The binder covered a broad face of an archaeal RNA 2',3'-cyclic phosphodiesterase, where strands bearing exposed aromatic side chains are bordered by loops rich in lysine and arginine. All structures and binding outcomes below were computed, and none was measured.

Target: MVKALIRTFIAVELDPGFGGKIRQVQERFSEFDLKFVNPEIVHITLKFLGDIKESKVPSIAAALDSIMCEPFEAKIGGLGVFPKPSNPKVLWLGAEGNFETLHNDVETVLKPFGFKEDERGFTAHATLARVKSLNKDQKNSFINILKELKNIEIGSMQVNKVLLKKSTLTPEGPIYETLHTVYLD

Starting binder: QEEDEERNGERYRRFEAASDELKRILRENPDDDDAINEVLDDEVLDLFLEFSPYWGAILALAF

This is the structural model for those sequences.
């Protein structure tokens, strides 16, 4: 009988070497009231699983080993916001590569587990910050920086693994634990 | 049947409703910041961050 629920998601970690450039991009927004994601934990989420029974982890991990997507090169770059530039709530970093195939493979292998499937479309991205508040003058400054950095290039990386992650929220932000690693072949 | 399935389902339905409303506002009245802010309160933003893989059409509005 499972007693504990754990918060989990499936993700691609960014190359650790990108931390410096990601921090430099975040620093361009340091005058604003933003809550920044630690560059060391910036990632691309492929699927959020939510709260699951810890006893399900071995079977989910085994299913993830069936992912068929081959390793691919990704370009990390492009800066955007959600939901729109004049009212930004989230700052994100773009990612180009075969992420849609990888996302679809994750959905496929996890279909027997009954998670909600993607009905809305997938776009690979990595969250850099949550925007807490901006006054009118700050919005103009924010948009100008966003336009300047719109086509920023962080770097290229090989996507050769997918991680099942546990998320624990602390007062200092989320802590992630890797529960399972799938190496793409 | 299980409490975690009900909790996850309820959270997804809240996200789904907010996502649909946000898409409608952005299509019909994209400059209505008051309406956008009413949909995207702090709790809903947490849901959007959780379900971020499903932002597809909305992320295309990055400028």
């Amino acid at each position: 009988m499972v007693k504990a629920l754990i918060r989990t998601f499936i993700a691609v970690e960014l190359d650790p070497g990108f931390g410096g450039k990601i921090r430099q991009v975040q620093e361009r927004f340091s005058e604003f009231d933003l809550k920044f994601v630690n560059p060391e934990i910036v990632h691309i989420t492929l699927k959020f699983l939510g709260d699951i029974k810890e006893s399900k982890v071995p079977s989910i991990a085994a299913a993830l080993d069936s992912i068929m997507c081959e390793p691919f090169e990704a370009k990390i770059g492009g800066l955007g916001v959600f939901p729109k530039p004049s009212n930004p709530k989230v700052l994100w970093l773009g990612a180009e590569g075969n992420f849609e195939t990888l996302h679809n493979d994750v959905e496929t292998v996890l279909k027997p587990f009954g998670f909600k499937e993607d009905e809305r479309g997938f776009t690979a991205h990595a969250t850099l910050a949550r925007v807490k508040s901006l006054n009118k003058d700050q919005k103009n400054s924010f948009i100008n920086i966003l336009k300047e950095l719109k086509n920023i290039e962080i770097g290229s990386m090989q996507v050769n693994k997918v991680l099942l992650k546990k998320s624990t929220l602390t007062p200092e932000g989320p802590i992630y634990e890797t529960l399972h690693t799938v190496y793409l072949d | 049947q299980e409490e975690d399935e009900e909790r996850n389902g309820e959270r997804y339905r809240r996200f789904e409703a907010a996502s649909d409303e946000l898409k409608r506002i952005l299509r019909e009245n994209p400059d209505d910041d008051d309406a956008i802010n009413e949909v995207l309160d702090d709790e809903v933003l947490d849901l959007f961050l959780e379900f971020s893989p499903y932002w597809g059409a909305i992320l295309a509005l990055a400028f």

The starting binder, a four-helix miniprotein, served as the initial working design. Substitutions refer to the binder, and each variant was made from and compared with the working design of the moment.

N37→D + A57→E was predicted to help binding. In helix 2, D37 kept the hydrogen bond to target N87 and turned the one to K89 into a salt bridge. In helix 4, where alanine had only grazed target R120, E57 lay against it and made a backbone hydrogen bond. Both acids plausibly suited their basic surroundings, and both were carried forward.

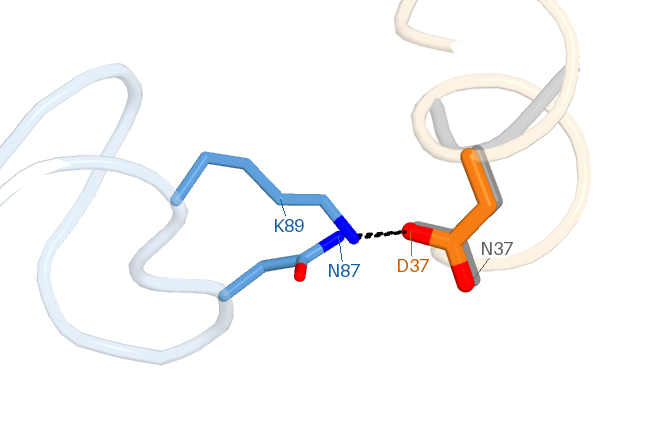
N37→D beside target N87 and K89, with the old side chain gray, the new one orange and target residues blue. Dashes in these pictures mark polar contacts in a single prediction; the discussion ignores those that don't recur across predictions.

In silico, L22→K + L26→M looked like a downgrade. In helix 1, K22 gave up leucine's packing against target F82, and M26, previously a leucine skirting K84, reached F82 instead. The binder shifted, perhaps because lysine was a poor partner for this nonpolar patch.

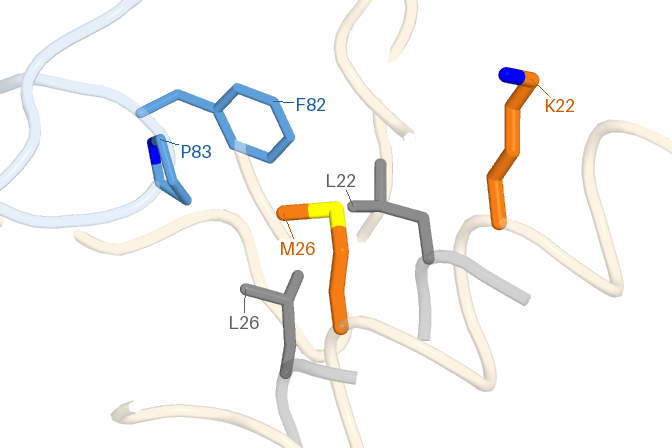
L22→K and L26→M near target F82 and P83, with the old binder laid onto the new pose.

Y12→V + P30→K + E57→D was a predicted loss. V12 in helix 1 no longer rested on target K116, and loop residue 30 lost its backbone hydrogen bond to K84. The shorter D57 left target R120 and sat near the like-charged D118, and the binder again moved.

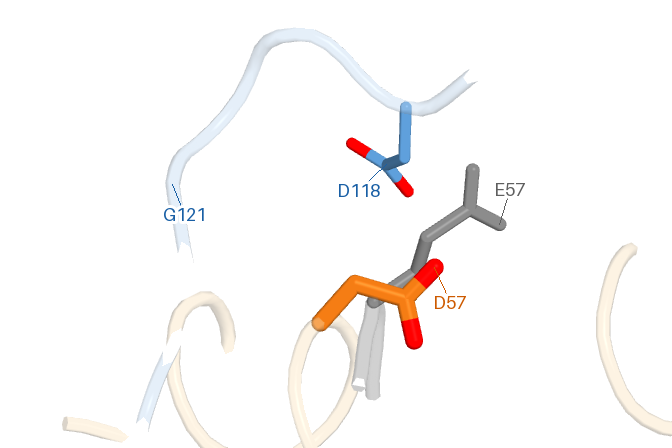
E57→D near target D118 and G121, with the old binder laid onto the new pose.

D4→E + E16→Y + E50→R was expected to hurt binding severely. In helix 1, E4 added a salt bridge to target K56, but Y16 forfeited one to R120. In helix 3, R50 replaced a salt bridge to target R7 with a pairing of positive charges, a likely source of repulsion.

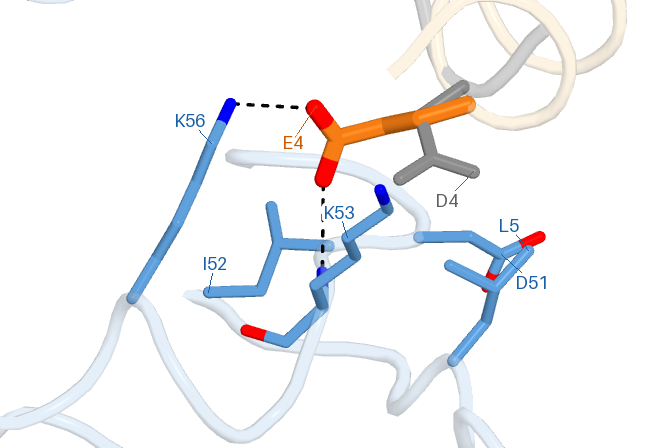
D4→E among target L5, D51, I52, K53 and K56.

When modelled, D20→Y + E50→S looked like a major downgrade. Y20 in helix 1 lost aspartate's salt bridge to target R120, while S50 still touched target F48 but no longer paired with target R7. Removing two acids from arginine partners probably explained the drop, although their shares could not be separated.

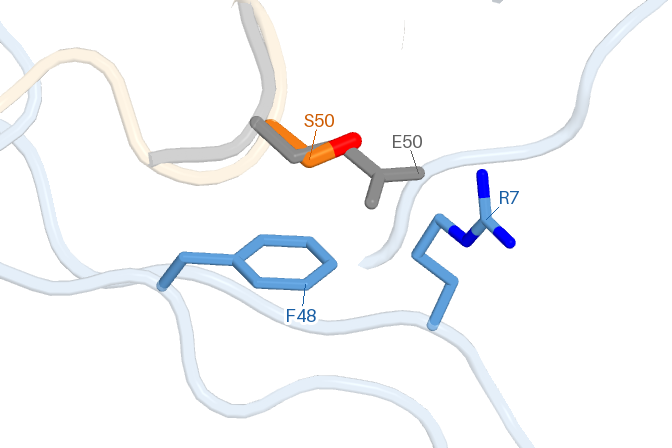
E50→S beside target R7 and F48.

R7→Y + L22→M + S52→Q was a computed loss. Y7 in helix 1 settled against target D51, which arginine had only brushed, and M22 moved from target F82 to P83. Loop residue Q52 reached farther than serine, hydrogen bonding to target H125 and T127. These contacts did not readily explain the decline.

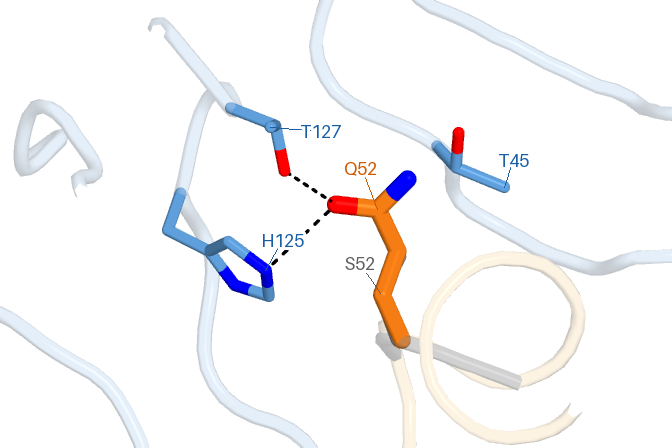
S52→Q beside target T45, H125 and T127.

E50→D + S52→Q was predicted to strengthen binding. D50 retained the salt bridge to target R7 and the packing on target F48 with a shorter side chain. Q52 again hydrogen bonded to target H125 and T127 and lay against T45 and H125, apparently filling space that serine had left open. Both substitutions entered the working design.

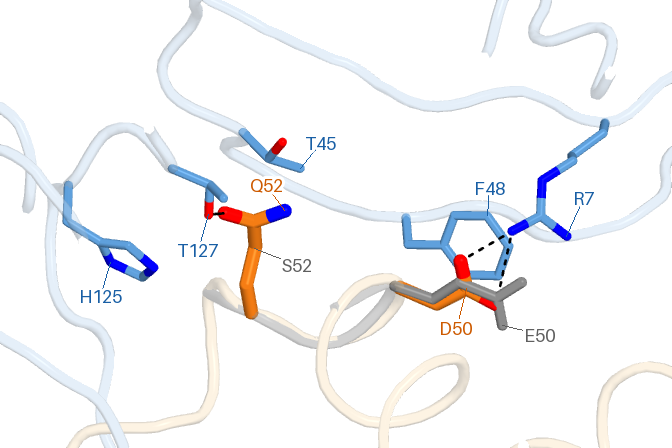
E50→D and S52→Q with target R7, T45, F48, H125 and T127.

E16→Q + L47→I + A62→G looked like a wash in the calculations. Q16 lost contact with target R120, and position 47 in helix 3 had no lasting partner before or after. Near the C-terminus, G62 largely withdrew from target K84. The salt bridge from position 16 therefore seemed dispensable, and the working design stayed unchanged.

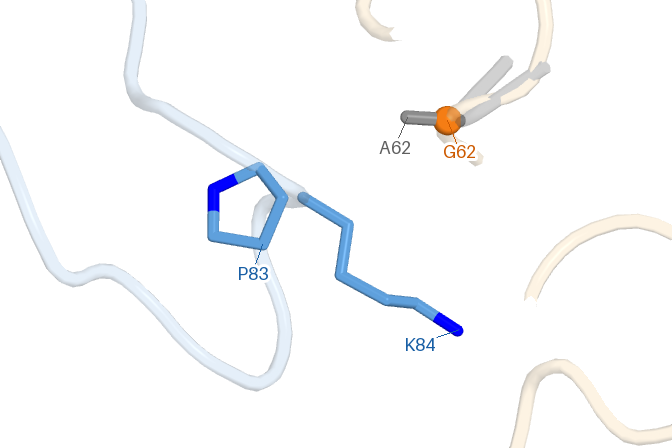
A62→G near target P83 and K84.

Y12→R + E16→Q + A62→G was predicted to be binding-neutral. R12 leaned on target K116 as tyrosine had, presumably through its long aliphatic stem. Q16 touched target R120 without a salt bridge, and G62 again loosened from K84. None was retained.

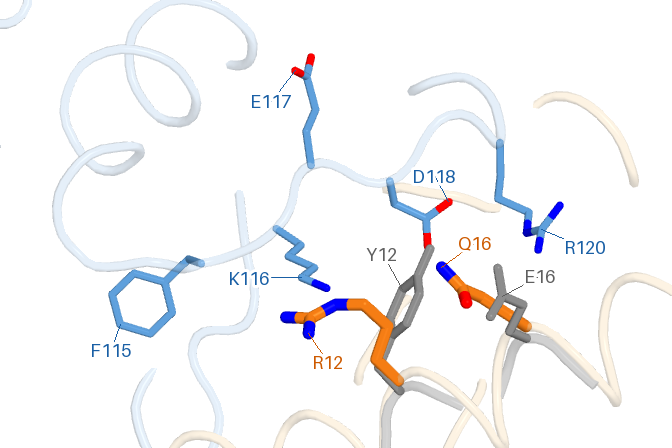
Y12→R and E16→Q along target F115, K116, E117, D118 and R120.

D4→P + G9→E + A62→G was expected to help binding. P4 kept the packing on target L5 and K53, though not aspartate's salt bridge to K56, and G62 left K84. In helix 1, E9 formed a salt bridge to target K116 where glycine had made no stable contact. This pairing may have contributed, as may proline's fit near the start of a helix. All three substitutions were carried forward.

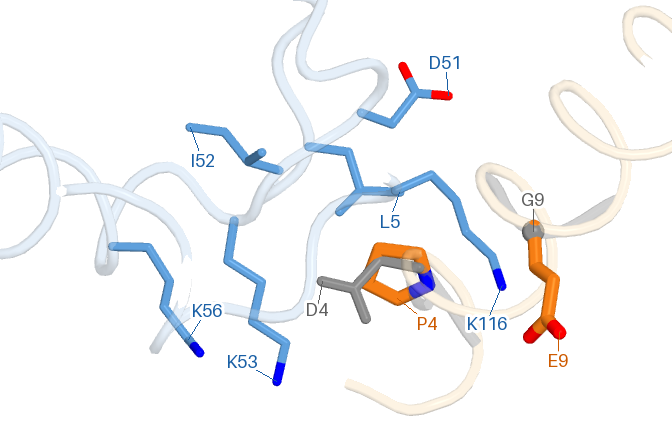
D4→P and G9→E with target L5, D51, I52, K53, K56 and K116.

In silico, N8→Q + L26→F looked like a downgrade. N8 in helix 1 had nestled against target G50 and D51, hydrogen bonding to the D51 backbone, whereas the longer Q8 bonded to the L49 backbone. Binder R11 also lost its salt bridge to target D51. F26 packed more fully than leucine on target P83 and K84, apparently without compensating.

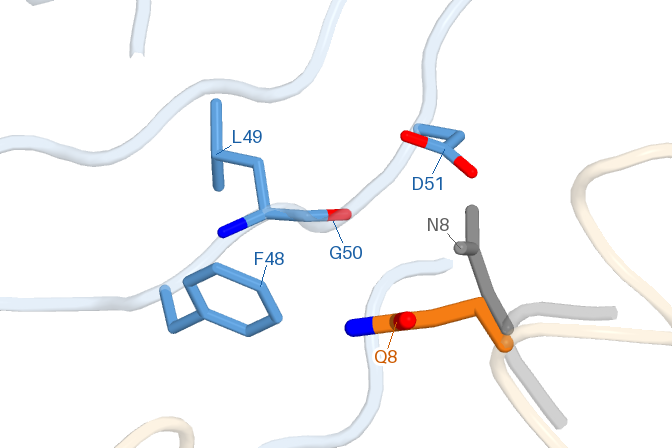
N8→Q beside target F48, L49, G50 and D51.

Y12→R + S19→A was computed to be binding-neutral. R12 traded packing on target K116 for hydrogen bonds to the backbone of K116 and E117. A19 in helix 1 still touched target R120 but lacked serine's hydrogen bond. The changes may have offset each other, and neither was kept.

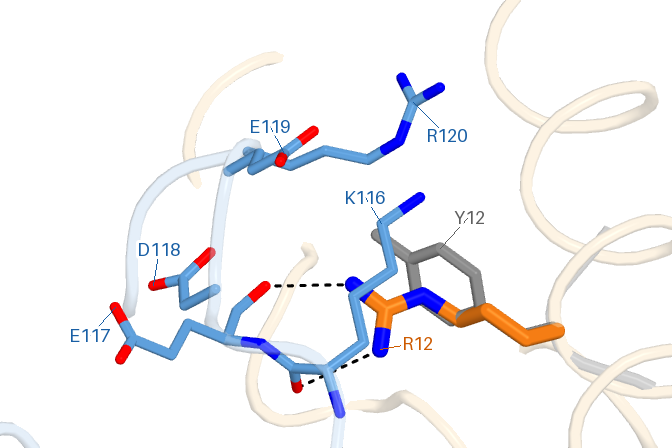
Y12→R along the target loop from K116 to R120.

Y12→R + D42→E + F63→Q left predicted binding about the same. R12 remained against target K116 despite their like charges. In helix 3, E42 kept its backbone hydrogen bond to target R130 but switched its salt bridge from R130 to K132. Terminal Q63 abandoned phenylalanine's packing on target K84 and P85, suggesting a tolerant edge. The variant was not adopted.

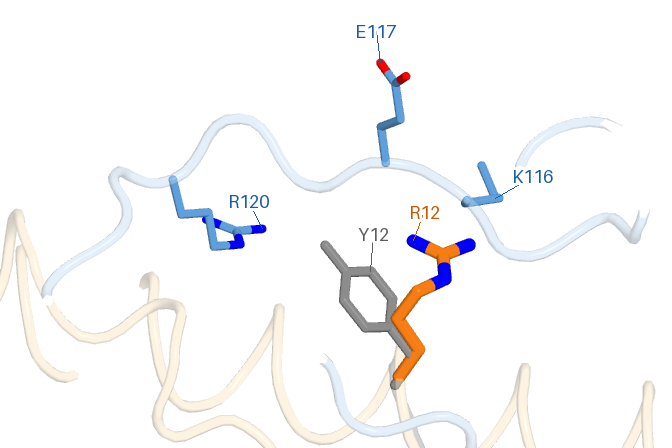
Y12→R near target K116, E117 and R120.

When modelled, E16→L + E57→K + I58→Y looked like a steep downgrade. L16 exchanged a salt bridge to target R120 for a backbone hydrogen bond, K57 fell away from R120, and Y58 in helix 4 packed on target F82 as isoleucine had. Since Q16 had been tolerated, the charge reversal at 57 or the added bulk at 58 seemed a likelier cause than the lost bridge.

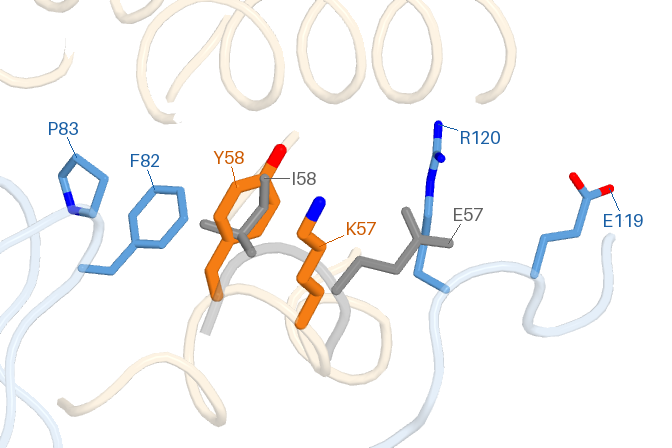
E57→K and I58→Y with target F82, P83, E119 and R120.

Y12→R + K23→I was predicted to be neutral. R12 still lay on target K116 but approached the positive K47, while I23 in helix 1 removed a positive charge from beside target R120. One unfavorable pairing may simply have replaced another, and the working design stood.

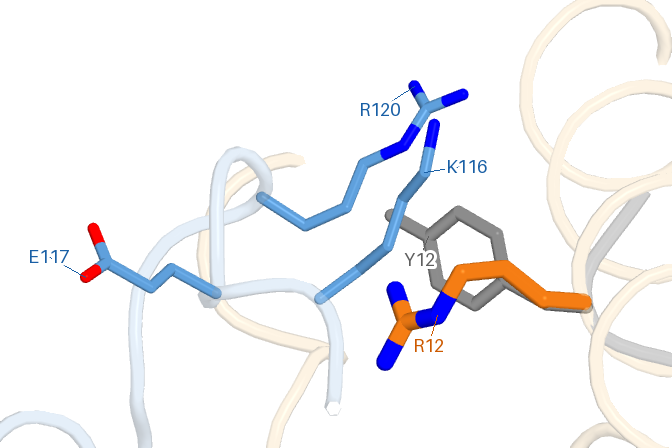
Y12→R beside target K116, E117 and R120.

R7→K + F51→W made no clear difference to expected binding. Binder K7 lost arginine's salt bridge to target D51, and binder R11 lost its own. In helix 3, W51 packed on target F48 as phenylalanine had. The contacts did not show why the lost bridges cost so little, and neither substitution was kept.

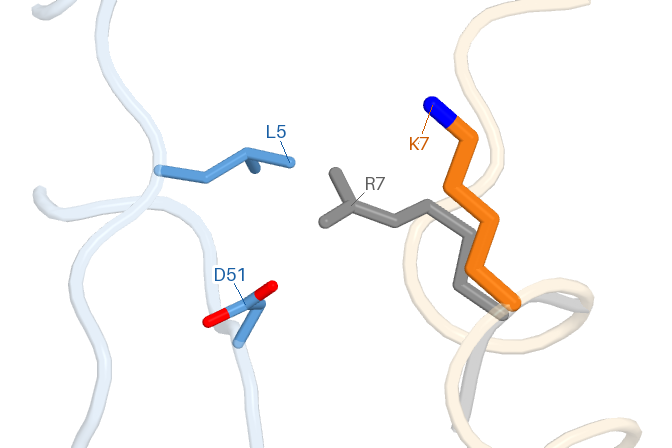
R7→K near target L5 and D51.

In the calculations, F15→A + F63→Y looked like a downgrade. A15 in helix 1 could not reach target R120, against which phenylalanine had packed, and binder E16 and S19 lost their polar bonds to that arginine. Y63 stayed on target P85, left K84 and hydrogen bonded to the V81 backbone. Loosening around R120 was a plausible cause.

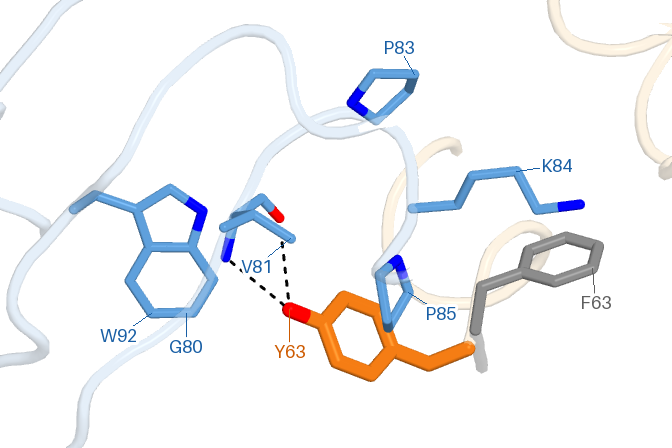
F63→Y among target G80, V81, P83, K84, P85 and W92.

The best design overall carried D4→P + G9→E + N37→D + E50→D + S52→Q + A57→E + A62→G. It was predicted to bind far better than the starting binder, with a confidently modelled interface.

Final binder: QEEPEERNEERYRRFEAASDELKRILRENPDDDDAIDEVLDDEVLDLFLDFQPYWGEILALGF

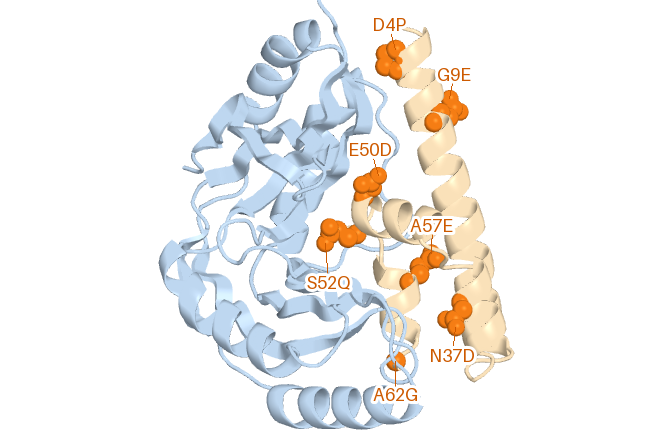
The final complex, with the target pale blue, the binder pale orange and side chains differing from the start as orange spheres.

Overall, the predictions favored acidic binder residues facing the target's basic rim: E9 at K116, D20 and E57 at R120, D37 at K89, D42 and D46 at R130, and D50 at R7. They also favored short N8 against the backbone of target D51, Q52 reaching target H125 and T127, and F15 against target R120, although no substitution was tested alone. In the modelled nonpolar center, binder L22, L40, F48, W55 and I58 covered target F82, L49 and L59 met target V90 and W92, and an aromatic residue at 51 met target F48.

Binder positions 12, 16 and 63 appeared more forgiving, accepting arginine, glutamine and glutamine, respectively. The predictions argued most strongly against combinations that placed a positive charge at 50 or 57 or removed the acids at 20 and 50 together. Those with lysine at 22, or with much smaller side chains at 12 or 15, were also disfavored.